Substitutions at the Interface Between a Minibinder and an Archaeal SCP2 Domain Protein

The target in this talk is an SCP2 domain-containing protein from Candidatus Lokiarchaeota archaeon, and the chain I will show may be only one domain of it. SCP2 domains are best known for binding lipids.

Target sequence: MVVELNMKENEKQNLYETFNAVIESIIKEKKGMKKYETLLNDFDARINMGLQISEDYYFWLNLVGKDGEFELSRGRLDECDLEIKAAPEDLMYFSNGENSVLHMVLKKNQFGDRKLRFSKGTTGYNLGLLLKLPKILVLD

The binder is a minibinder of 66 residues, and this is where it began.

Starting binder sequence: SDEKYEEYLKEFERLKEELAKKRGADDPVVKILSAFGEFVEKFNREPAIKILEKLINFLESLLESD

This is the structural model for those sequences.
């Protein structure tokens, strides 16, 4: 029923545009705050984001930050610095501050998978990036 | 702008309720939309209006498919 969400191209584009609006809004809000200025300006990474729609289907996005600019695009990059997987609703509860990082990595979603999973990028794990990403994506 | 926010929020909730009646309240897509709605309420009104517009478009696309 929801194995691949069976989304038409317009529906996939709408999901992407909604996530993009969320991410842009969070980053814009934080750009107005002194405490995030260095973090955002110095963030230089490519993040693959697998949105788990069903047990076996992921809708892939990527977030690329460089020189204080961030761009969310559809697709899974062949080369990335970090890859994450999560159900879209769990990412929203993470971004709105309801779910801590610890909750996300320890608890399971409705499909039986941990709510947030990390995979290495093409160059291995970047511990600094793992610590920085929540600071960018979680609304203050 | 607060009037626009309230208008869009009402339309989002109406369309979400319509989808939930067709698919069930526990439908995975309905759950995704509910999480977006809860997130939206934590923003300033201008970003919230932008996100709600996208959510309304998304819901209309889903309801058209049904």
């Amino acid at each position: 029923m929801v194995v691949e969400l069976n989304m038409k191209e317009n529906e996939k584009q709408n999901l992407y545009e909604t996530f993009n609006a969320v991410i842009e809004s969070i980053i814009k809000e934080k750009k107005g705050m002194k405490k995030y200025e260095t973090l955002l300006n110095d963030f230089d990474a490519r993040i693959n984001m697998g949105l788990q729609i069903s047990e076996d289907y992921y809708f892939w996005l990527n977030l690329v930050g460089k020189d204080g600019e961030f761009e969310l695009s559809r697709g899974r990059l062949d080369e990335c610095d970090l890859e994450i997987k999560a159900a879209p609703e769990d990412l929203m509860y993470f971004s709105n501050g309801e779910n801590s990082v610890l909750h996300m990595v320890l608890k399971k979603n409705q499909f039986g998978d941990r709510k947030l999973r990390f995979s290495k990028g093409t160059t291995g794990y970047n511990l600094g990036l793992l610590l920085k990403l929540p600071k960018i994506l979680v609304l203050d | 702008s607060d009037e626009k926010y309230e208008e869009y929020l009402k339309e989002f909730e109406r369309l979400k309720e319509e989808l939930a009646k067709k698919r069930g309240a526990d439908d995975p897509v309905v759950k995704i939309l509910s999480a977006f709605g809860e997130f939206v309420e934590k923003f300033n009104r201008e970003p919230a209006i932008k996100i709600l517009e996208k959510l309304i478009n998304f819901l209309e696309s889903l309801l058209e498919s049904d």

The site lay mostly on helices of the target. One stretch ran from Glu11 to Glu29 and offered greasy side chains, Leu15, Phe19, Val22 and Ile26, with acidic ones set among them. A second stretch, around Pro88 to Asn96, contributed Met92 and Tyr93, and Leu139 came in from a loop. The binder met this surface with its second and third helices and the loop between them. On helix 2, Phe36 and Phe39 sat against the greasy patch, with Ala35 close to the target's Tyr93. On helix 3, Ile51, Leu55 and Phe58 covered the first stretch, while Lys50 and Lys54 paired with the target's Glu24 and Glu17.

Every structure and every outcome here was computed; nothing was measured at the bench. Each mutant was built on the incumbent, meaning the best design up to that point, and was compared with it.

The first mutant carried Phe58Ser, on helix 3 of the binder. Should that substitution be made, recognition of the target was predicted to deteriorate badly. Phe58 had packed against the target's Asn14 and Leu15. The model could not place Ser58 with confidence, so there were no new contacts to read. The likely reason is size and polarity: serine is too small and too polar to replace an aromatic ring beside a leucine. The starting design remained the incumbent.

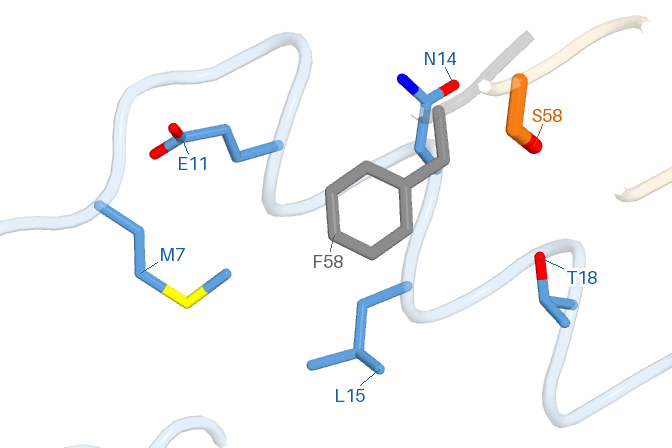
Close-up of Phe58Ser, with the old side chain in gray, the new one in orange and target residues including Asn14, Leu15 and Thr18 in blue. Dashes in these pictures mark polar contacts in a single prediction; some don't hold up in repeat predictions, and the text doesn't count them.

Next came Ile51Met, also on helix 3. The variant's predicted binding fell far below the incumbent's. Ile51 had sat against the target's Ala21 and Val22; Met51 kept Val22 but lost Ala21. Nearby, the binder's Lys54 let go of the target's Thr18. Methionine is longer and more flexible than isoleucine, and may have filled this spot less neatly, although such modest contact losses hardly account for so large a drop. Ile51 stayed.

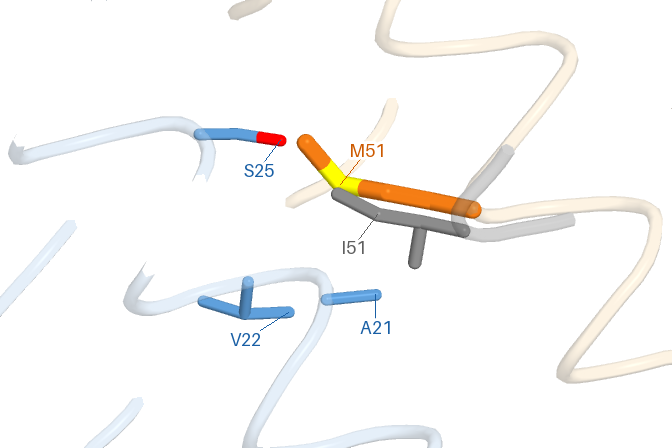
Close-up of Ile51Met beside the target's Ala21, Val22 and Ser25.

The third mutant was Leu55Arg, one turn further along the same helix. With it, the modelled affinity of the binder for the target fell, though less drastically. Leu55 had packed on the target's Thr18. Arg55 looked busier, with hydrogen bonds to Asn14 and Thr18 and a salt bridge to Glu17. Elsewhere, however, the binder's Phe36 lost the target's Phe19 and Val22, and its Phe39 lost Met92. My inference is that the new polar contacts did not repay the lost greasy packing. The incumbent was unchanged.

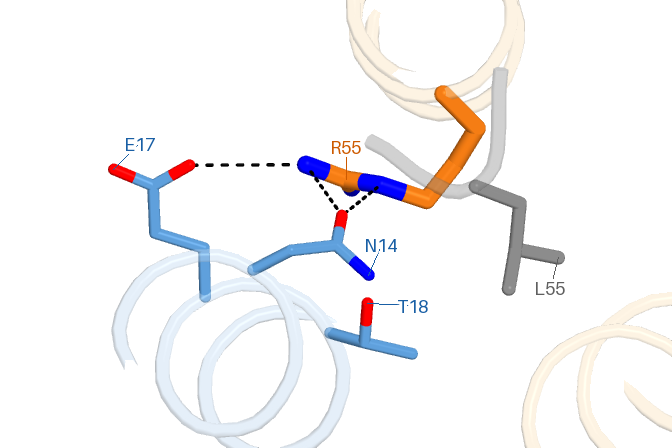
Close-up of Leu55Arg beside the target's Asn14, Glu17 and Thr18.

We then returned to position 58 with Phe58Trp. Carrying it, the binder was, in relation to the incumbent, improved in predicted binding. Trp58 held on to the target's Asn14 and Leu15, as Phe58 had, and added Thr18. The larger aromatic surface probably covered more of this part of the target. Trp58 was carried forward, and this mutant became the incumbent.

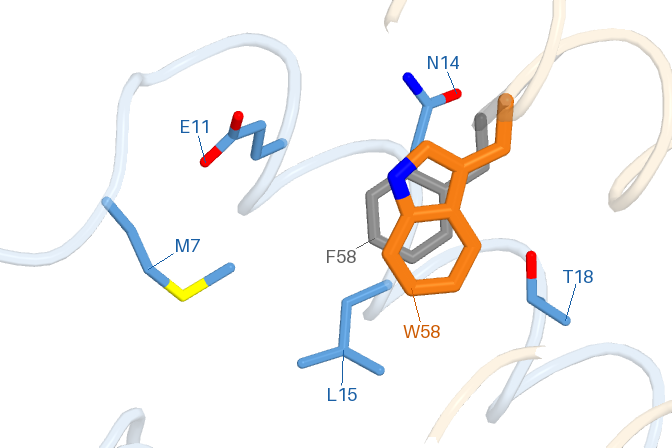
Close-up of Phe58Trp beside the target's Asn14, Leu15 and Thr18.

Phe36Thr moved us to the middle of helix 2. Should it be made, recognition was predicted to deteriorate severely. Phe36 had touched five target residues: Leu15, Thr18, Phe19, Val22 and Met92. Thr36 kept only Met92. The binder's Phe39 also lost Met92, and Lys54 lost Thr18. Threonine is small and partly polar, so it presumably left the greasy patch poorly covered. Phe36 was retained.

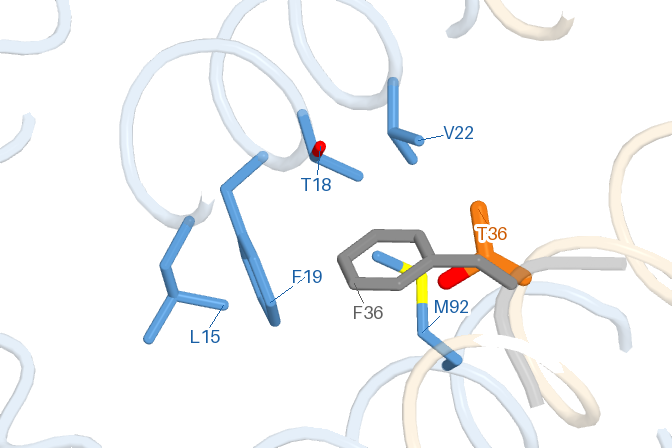
Close-up of Phe36Thr beside the target's Leu15, Thr18, Phe19, Val22 and Met92.

Ala35Arg changed the neighboring residue on helix 2. The variant was predicted to bind far more weakly than the incumbent. Ala35 had packed on the target's Glu89, Met92 and Tyr93. Arg35 kept Glu89 and Tyr93 and gained a hydrogen bond to Tyr93, but lost Met92. Around it, the binder's Ile32 came away from the target's Pro88, and Glu38 from Tyr93. A long side chain where a tiny one had sat probably crowded the interface, even with an acidic residue close by. Ala35 stayed.

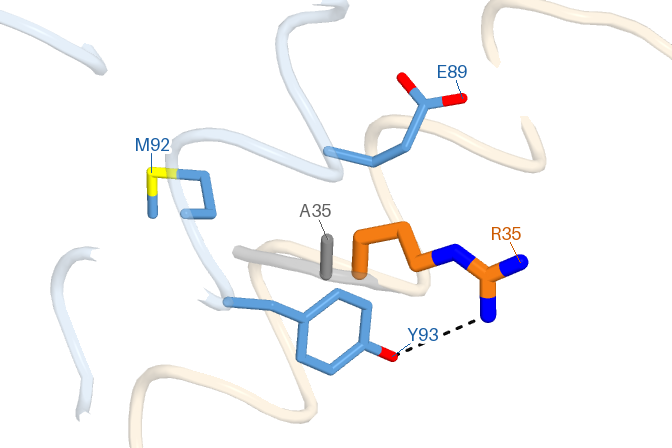
Close-up of Ala35Arg beside the target's Glu89, Met92 and Tyr93.

The next mutant was a double, Phe36Leu + Glu38Met, both on helix 2. With the pair in place, the predicted affinity fell steeply. Leu36 kept the target's Thr18 and Met92 but lost Leu15, Phe19 and Val22. Glu38 had packed on Tyr93 while sitting close to the like-charged Glu98; Met38 merely grazed Tyr93. Leucine's smaller reach may have mattered, since Phe36Thr had also shed much of this packing, but the pair cannot be split into separate effects. Neither substitution was kept.

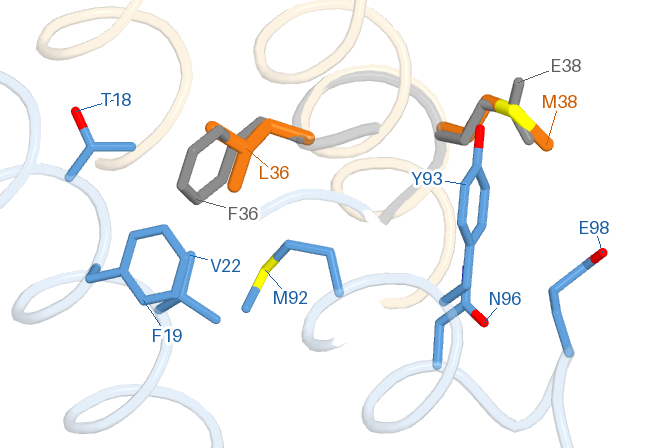
Close-up of Phe36Leu + Glu38Met beside target residues including Thr18, Val22, Met92, Tyr93 and Glu98.

Ala35Met came back to the alanine. Carrying it, the binder was, in relation to the incumbent, heavily impaired in predicted binding. Yet Met35 packed on the same three target residues as Ala35: Glu89, Met92 and Tyr93. The losses were elsewhere. The binder's Glu38 lost Tyr93, and Lys54 lost Thr18. As with arginine, extra bulk at this position may have disturbed the surroundings, but the contacts do not explain the size of the drop. Alanine remained.

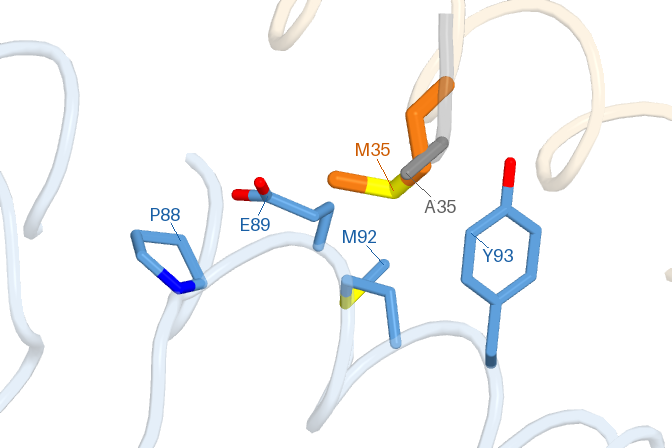
Close-up of Ala35Met beside the target's Pro88, Glu89, Met92 and Tyr93.

Another double followed, Glu38Asp on helix 2 + Lys50Tyr on helix 3. Should both be made, recognition of the target was predicted to improve. Asp38 still packed on the target's Tyr93 and now formed a hydrogen bond with it, and the close approach to like-charged Glu98 was gone. Tyr50 gave up the salt bridge that Lys50 had made with Glu24, but kept a hydrogen bond to that residue and packed on Ala21. The binder's Lys42 also gained a salt bridge with Glu98. Relief of the charge clash may have helped, though the two substitutions were never separated. Both were carried forward, alongside Trp58, in the new incumbent.

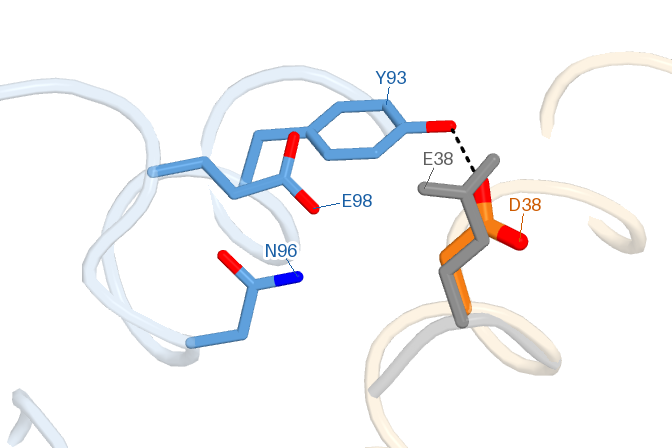
Close-up of Glu38Asp beside the target's Tyr93, Asn96 and Glu98.

Asp38Asn + Ile51Ala tested one new residue and one original. The double mutant's predicted binding was far poorer than the incumbent's. Asn38 lost the hydrogen bond to the target's Tyr93 and only brushed Tyr93 and Asn96. Ala51 lost Val22 and made slight contact with Ala21. The binder's Lys42 traded its salt bridge with Glu98 for a hydrogen bond from its side chain to the backbone of Asn96. Alanine's small size probably left the target's Val22 uncovered, but how the drop divides between the two positions is unknown. Asp38 and Ile51 stayed.

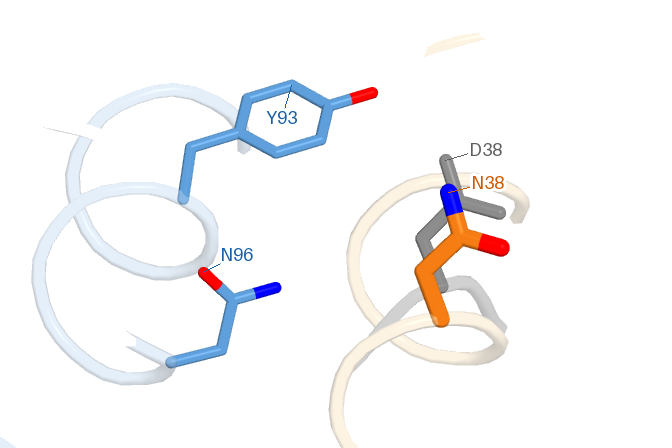
Close-up of Asp38Asn beside the target's Tyr93 and Asn96.

Phe43Leu took us to the loop between the helices. With it, the modelled affinity stayed about where it was. Phe43 had packed on the target's Ser25, Ile26 and Leu139, whereas Leu43 kept only Leu139. The binder's Lys42 and Lys54 each lost a packing contact too, with Glu98 and Thr18 respectively. Leucine is still greasy, which may have been enough here. With no predicted gain, the incumbent kept its phenylalanine.

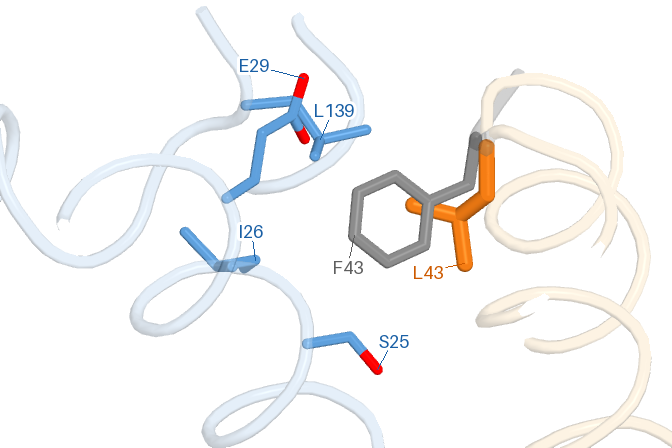
Close-up of Phe43Leu beside the target's Ser25, Ile26, Glu29 and Leu139.

Ser34Asp + Pro47Val altered two residues at the fringe, one on helix 2 and one on helix 3. Carrying both, the binder was, in relation to the incumbent, impaired in predicted binding. Before and after, residue 34 grazed the target's Tyr93 and residue 47 grazed Ser25. The visible change was at the binder's Lys42, which swapped its salt bridge with Glu98 for a hydrogen bond to the backbone of Asn96. The contacts at the two altered positions do not explain the result. Neither substitution was adopted.

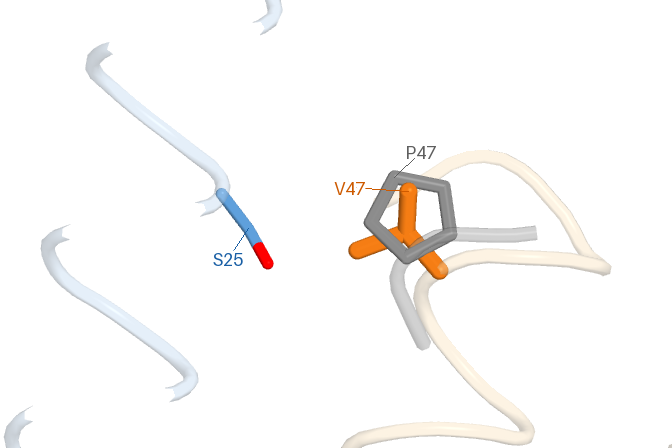
Close-up of Pro47Val beside the target's Ser25.

Ser34Gly altered the first of those positions alone. Should it be made, recognition was predicted to continue essentially unaltered. Gly34 touched the target's Tyr93 as lightly as Ser34 had, and no other contact changed. The serine side chain probably contributed little to the interface. The incumbent stood.

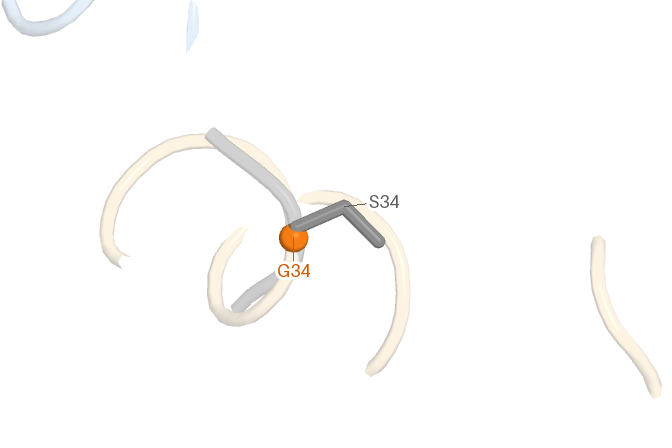
Close-up of Ser34Gly, where no target residue is close enough to be drawn.

Ala35Leu was another substitution at the alanine. The variant was predicted to bind much less well than the incumbent. Leu35 kept the target's Glu89 and Tyr93 but lost Met92. The binder's Asp38 lost both its hydrogen bond to Tyr93 and its packing there, and Lys42 no longer packed on Glu98. Once more, the extra bulk probably pushed neighboring contacts out of place. Ala35 held its position.

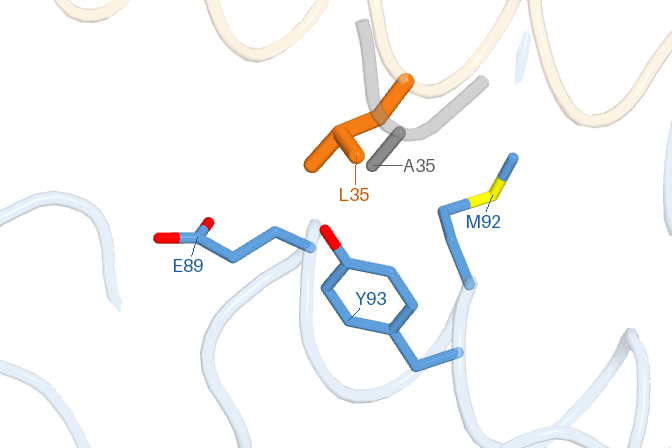
Close-up of Ala35Leu beside the target's Glu89, Met92 and Tyr93.

Tyr50Glu + Leu55Phe changed two residues on helix 3. With them, the predicted affinity dropped sharply. Tyr50 had packed on the target's Ala21 and hydrogen-bonded to Glu24, and Leu55 had packed on Thr18. Neither replacement could be placed reliably, so no new contacts can be described. A glutamate facing the target's Glu24 would be expected to meet repulsion, but the share owed to Phe55 is unknown. Tyr50 and Leu55 were kept.

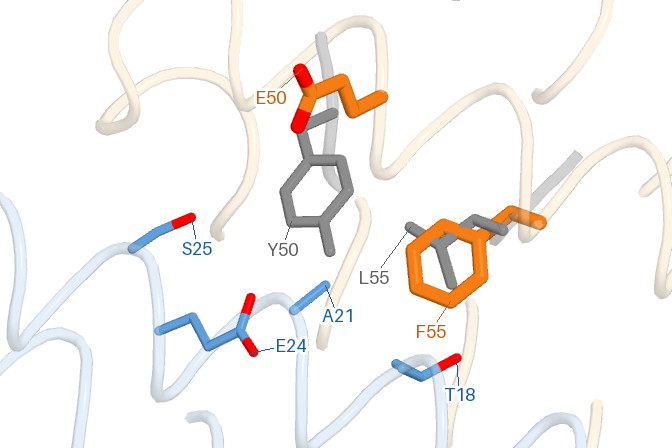
Close-up of Tyr50Glu + Leu55Phe beside the target's Thr18, Ala21, Glu24 and Ser25.

The following double was Leu55Thr + Trp58Ser. Carrying it, the binder was, in relation to the incumbent, strongly impaired in predicted binding. Thr55 made only light contact with the target's Asn14 and Thr18. Ser58 hydrogen-bonded to Asn14 and Glu17, but the packing of Trp58 on Leu15 and Thr18 was gone. The binder's Phe36 also lost Leu15 and Phe19. Swapping greasy surface for polar groups was probably a poor exchange, in keeping with Phe58Ser earlier, though the part played by Thr55 was not isolated. Both original residues remained.

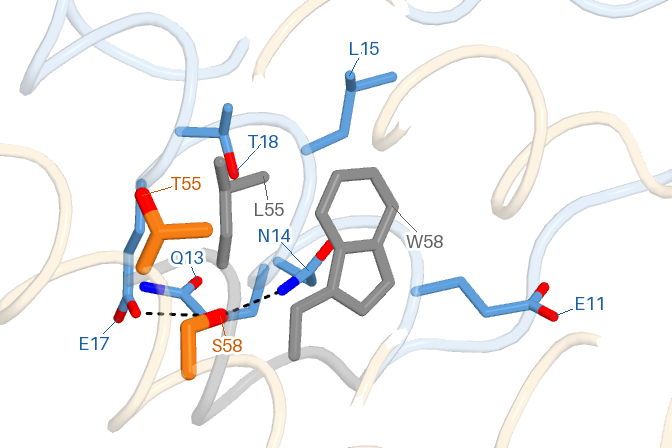
Close-up of Leu55Thr + Trp58Ser beside target residues including Asn14, Leu15, Glu17 and Thr18.

Lys42Asn + Ile51Leu paired a change near the end of helix 2 with one on helix 3. Should both be made, recognition was predicted to deteriorate markedly. Lys42 had packed on the target's Asn96 and Glu98 and formed a salt bridge with Glu98; Asn42 only skimmed Asn96 and Leu139. Leu51, by contrast, still packed on Ala21 and Val22. The binder's Tyr50 lost its hydrogen bond to Glu24. Loss of the positive charge at 42 may have contributed, but the two changes came together. Neither was carried on.

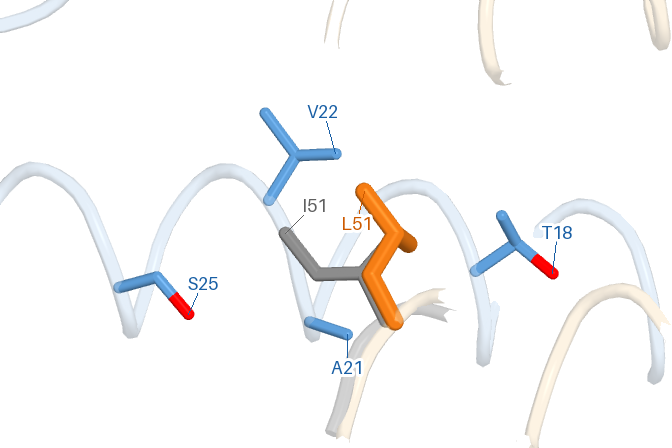
Close-up of Ile51Leu beside the target's Thr18, Ala21, Val22 and Ser25.

Ala35Glu + Ile51Val again touched both helices. The variant's predicted binding was far below that of the incumbent. Neither Glu35 nor Val51 received a dependable position in the model, so their contacts cannot be compared with those of Ala35 and Ile51. A glutamate near the target's Glu89 would probably be unwelcome on charge alone, while the effect of valine remains open. Alanine and isoleucine stayed.

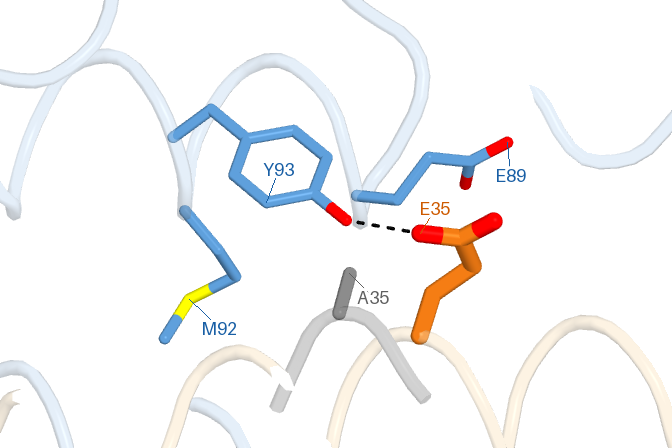
Close-up of Ala35Glu beside the target's Glu89, Met92 and Tyr93.

The last mutant was Pro28Arg, at the start of helix 2, + Pro47Asn on helix 3. With the pair, the predicted affinity of the binder rose. Pro28 had made no lasting contact. Arg28 formed a salt bridge with the target's Glu89, hydrogen-bonded through its side chain to the backbone of Gln52 and Ile53, and packed on Ile53, Glu89 and Phe111. Pro47 had only grazed Ser25; Asn47 packed on it and hydrogen-bonded to Glu29. Lys42 exchanged its Glu98 salt bridge for a hydrogen bond to the backbone of Asn96. Arginine's charge probably suited Glu89, but credit cannot be divided between the two substitutions. Both were kept.

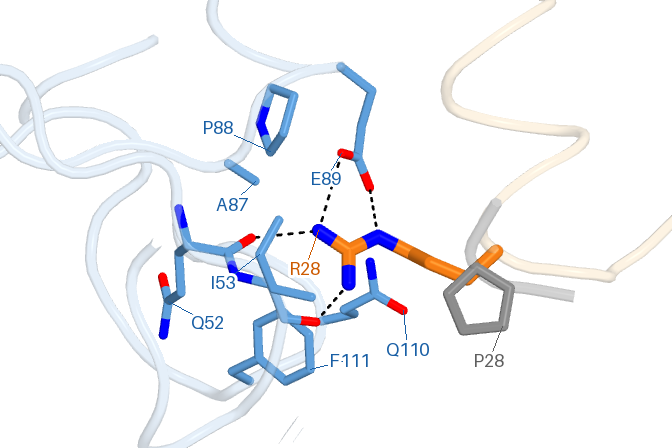
Close-up of Pro28Arg beside target residues including Gln52, Ile53, Glu89 and Phe111.

That mutant was the best of the series, and its predicted binding was far better than that of the starting design. It carried Pro28Arg + Glu38Asp + Pro47Asn + Lys50Tyr + Phe58Trp.

Final binder sequence: SDEKYEEYLKEFERLKEELAKKRGADDRVVKILSAFGDFVEKFNRENAIYILEKLINWLESLLESD

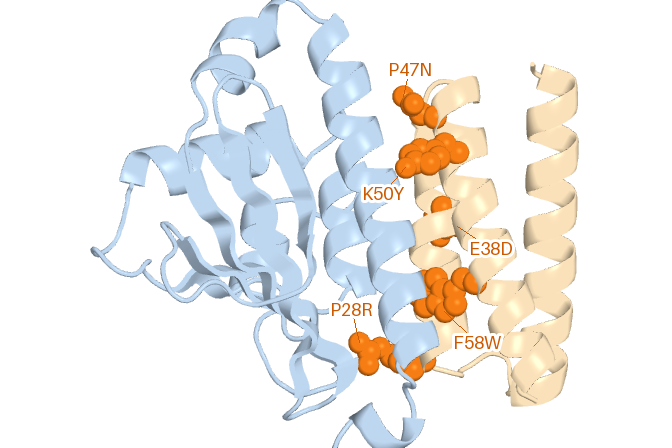
The whole final complex, with the target in pale blue, the binder in pale orange and the side chains that differ from the start shown as orange spheres.

So what did this target want from a binder? The predictions favored a greasy core with polar partners around it. At position 58 they favored a large aromatic, tryptophan over phenylalanine, and serine did badly both alone and in a pair. At 36 they favored phenylalanine: threonine was much worse, and leucine was too, though only in company. Position 35 called for a small alanine, since arginine, methionine and leucine each brought a large predicted loss. Isoleucine was the best residue seen at 51, and leucine at 55, although several of their alternatives were tried only in pairs.

Around that core, the models favored side chains that answered the target's polar and acidic groups: Arg28 by Glu89, Asp38 by Tyr93, Asn47 by Glu29 and Tyr50 by Glu24. Those four arrived in pairs, so their separate worth is unsettled. Lys42 looked worth keeping, again on paired evidence. Positions 34 and 43 were more forgiving, accepting glycine and leucine respectively with little predicted change.

The things to avoid were small polar residues in place of the large aromatics, and bulk at 35. More tentatively, I would add new acidic groups facing the target's glutamates. New hydrogen bonds, on these predictions, did not make up for lost packing.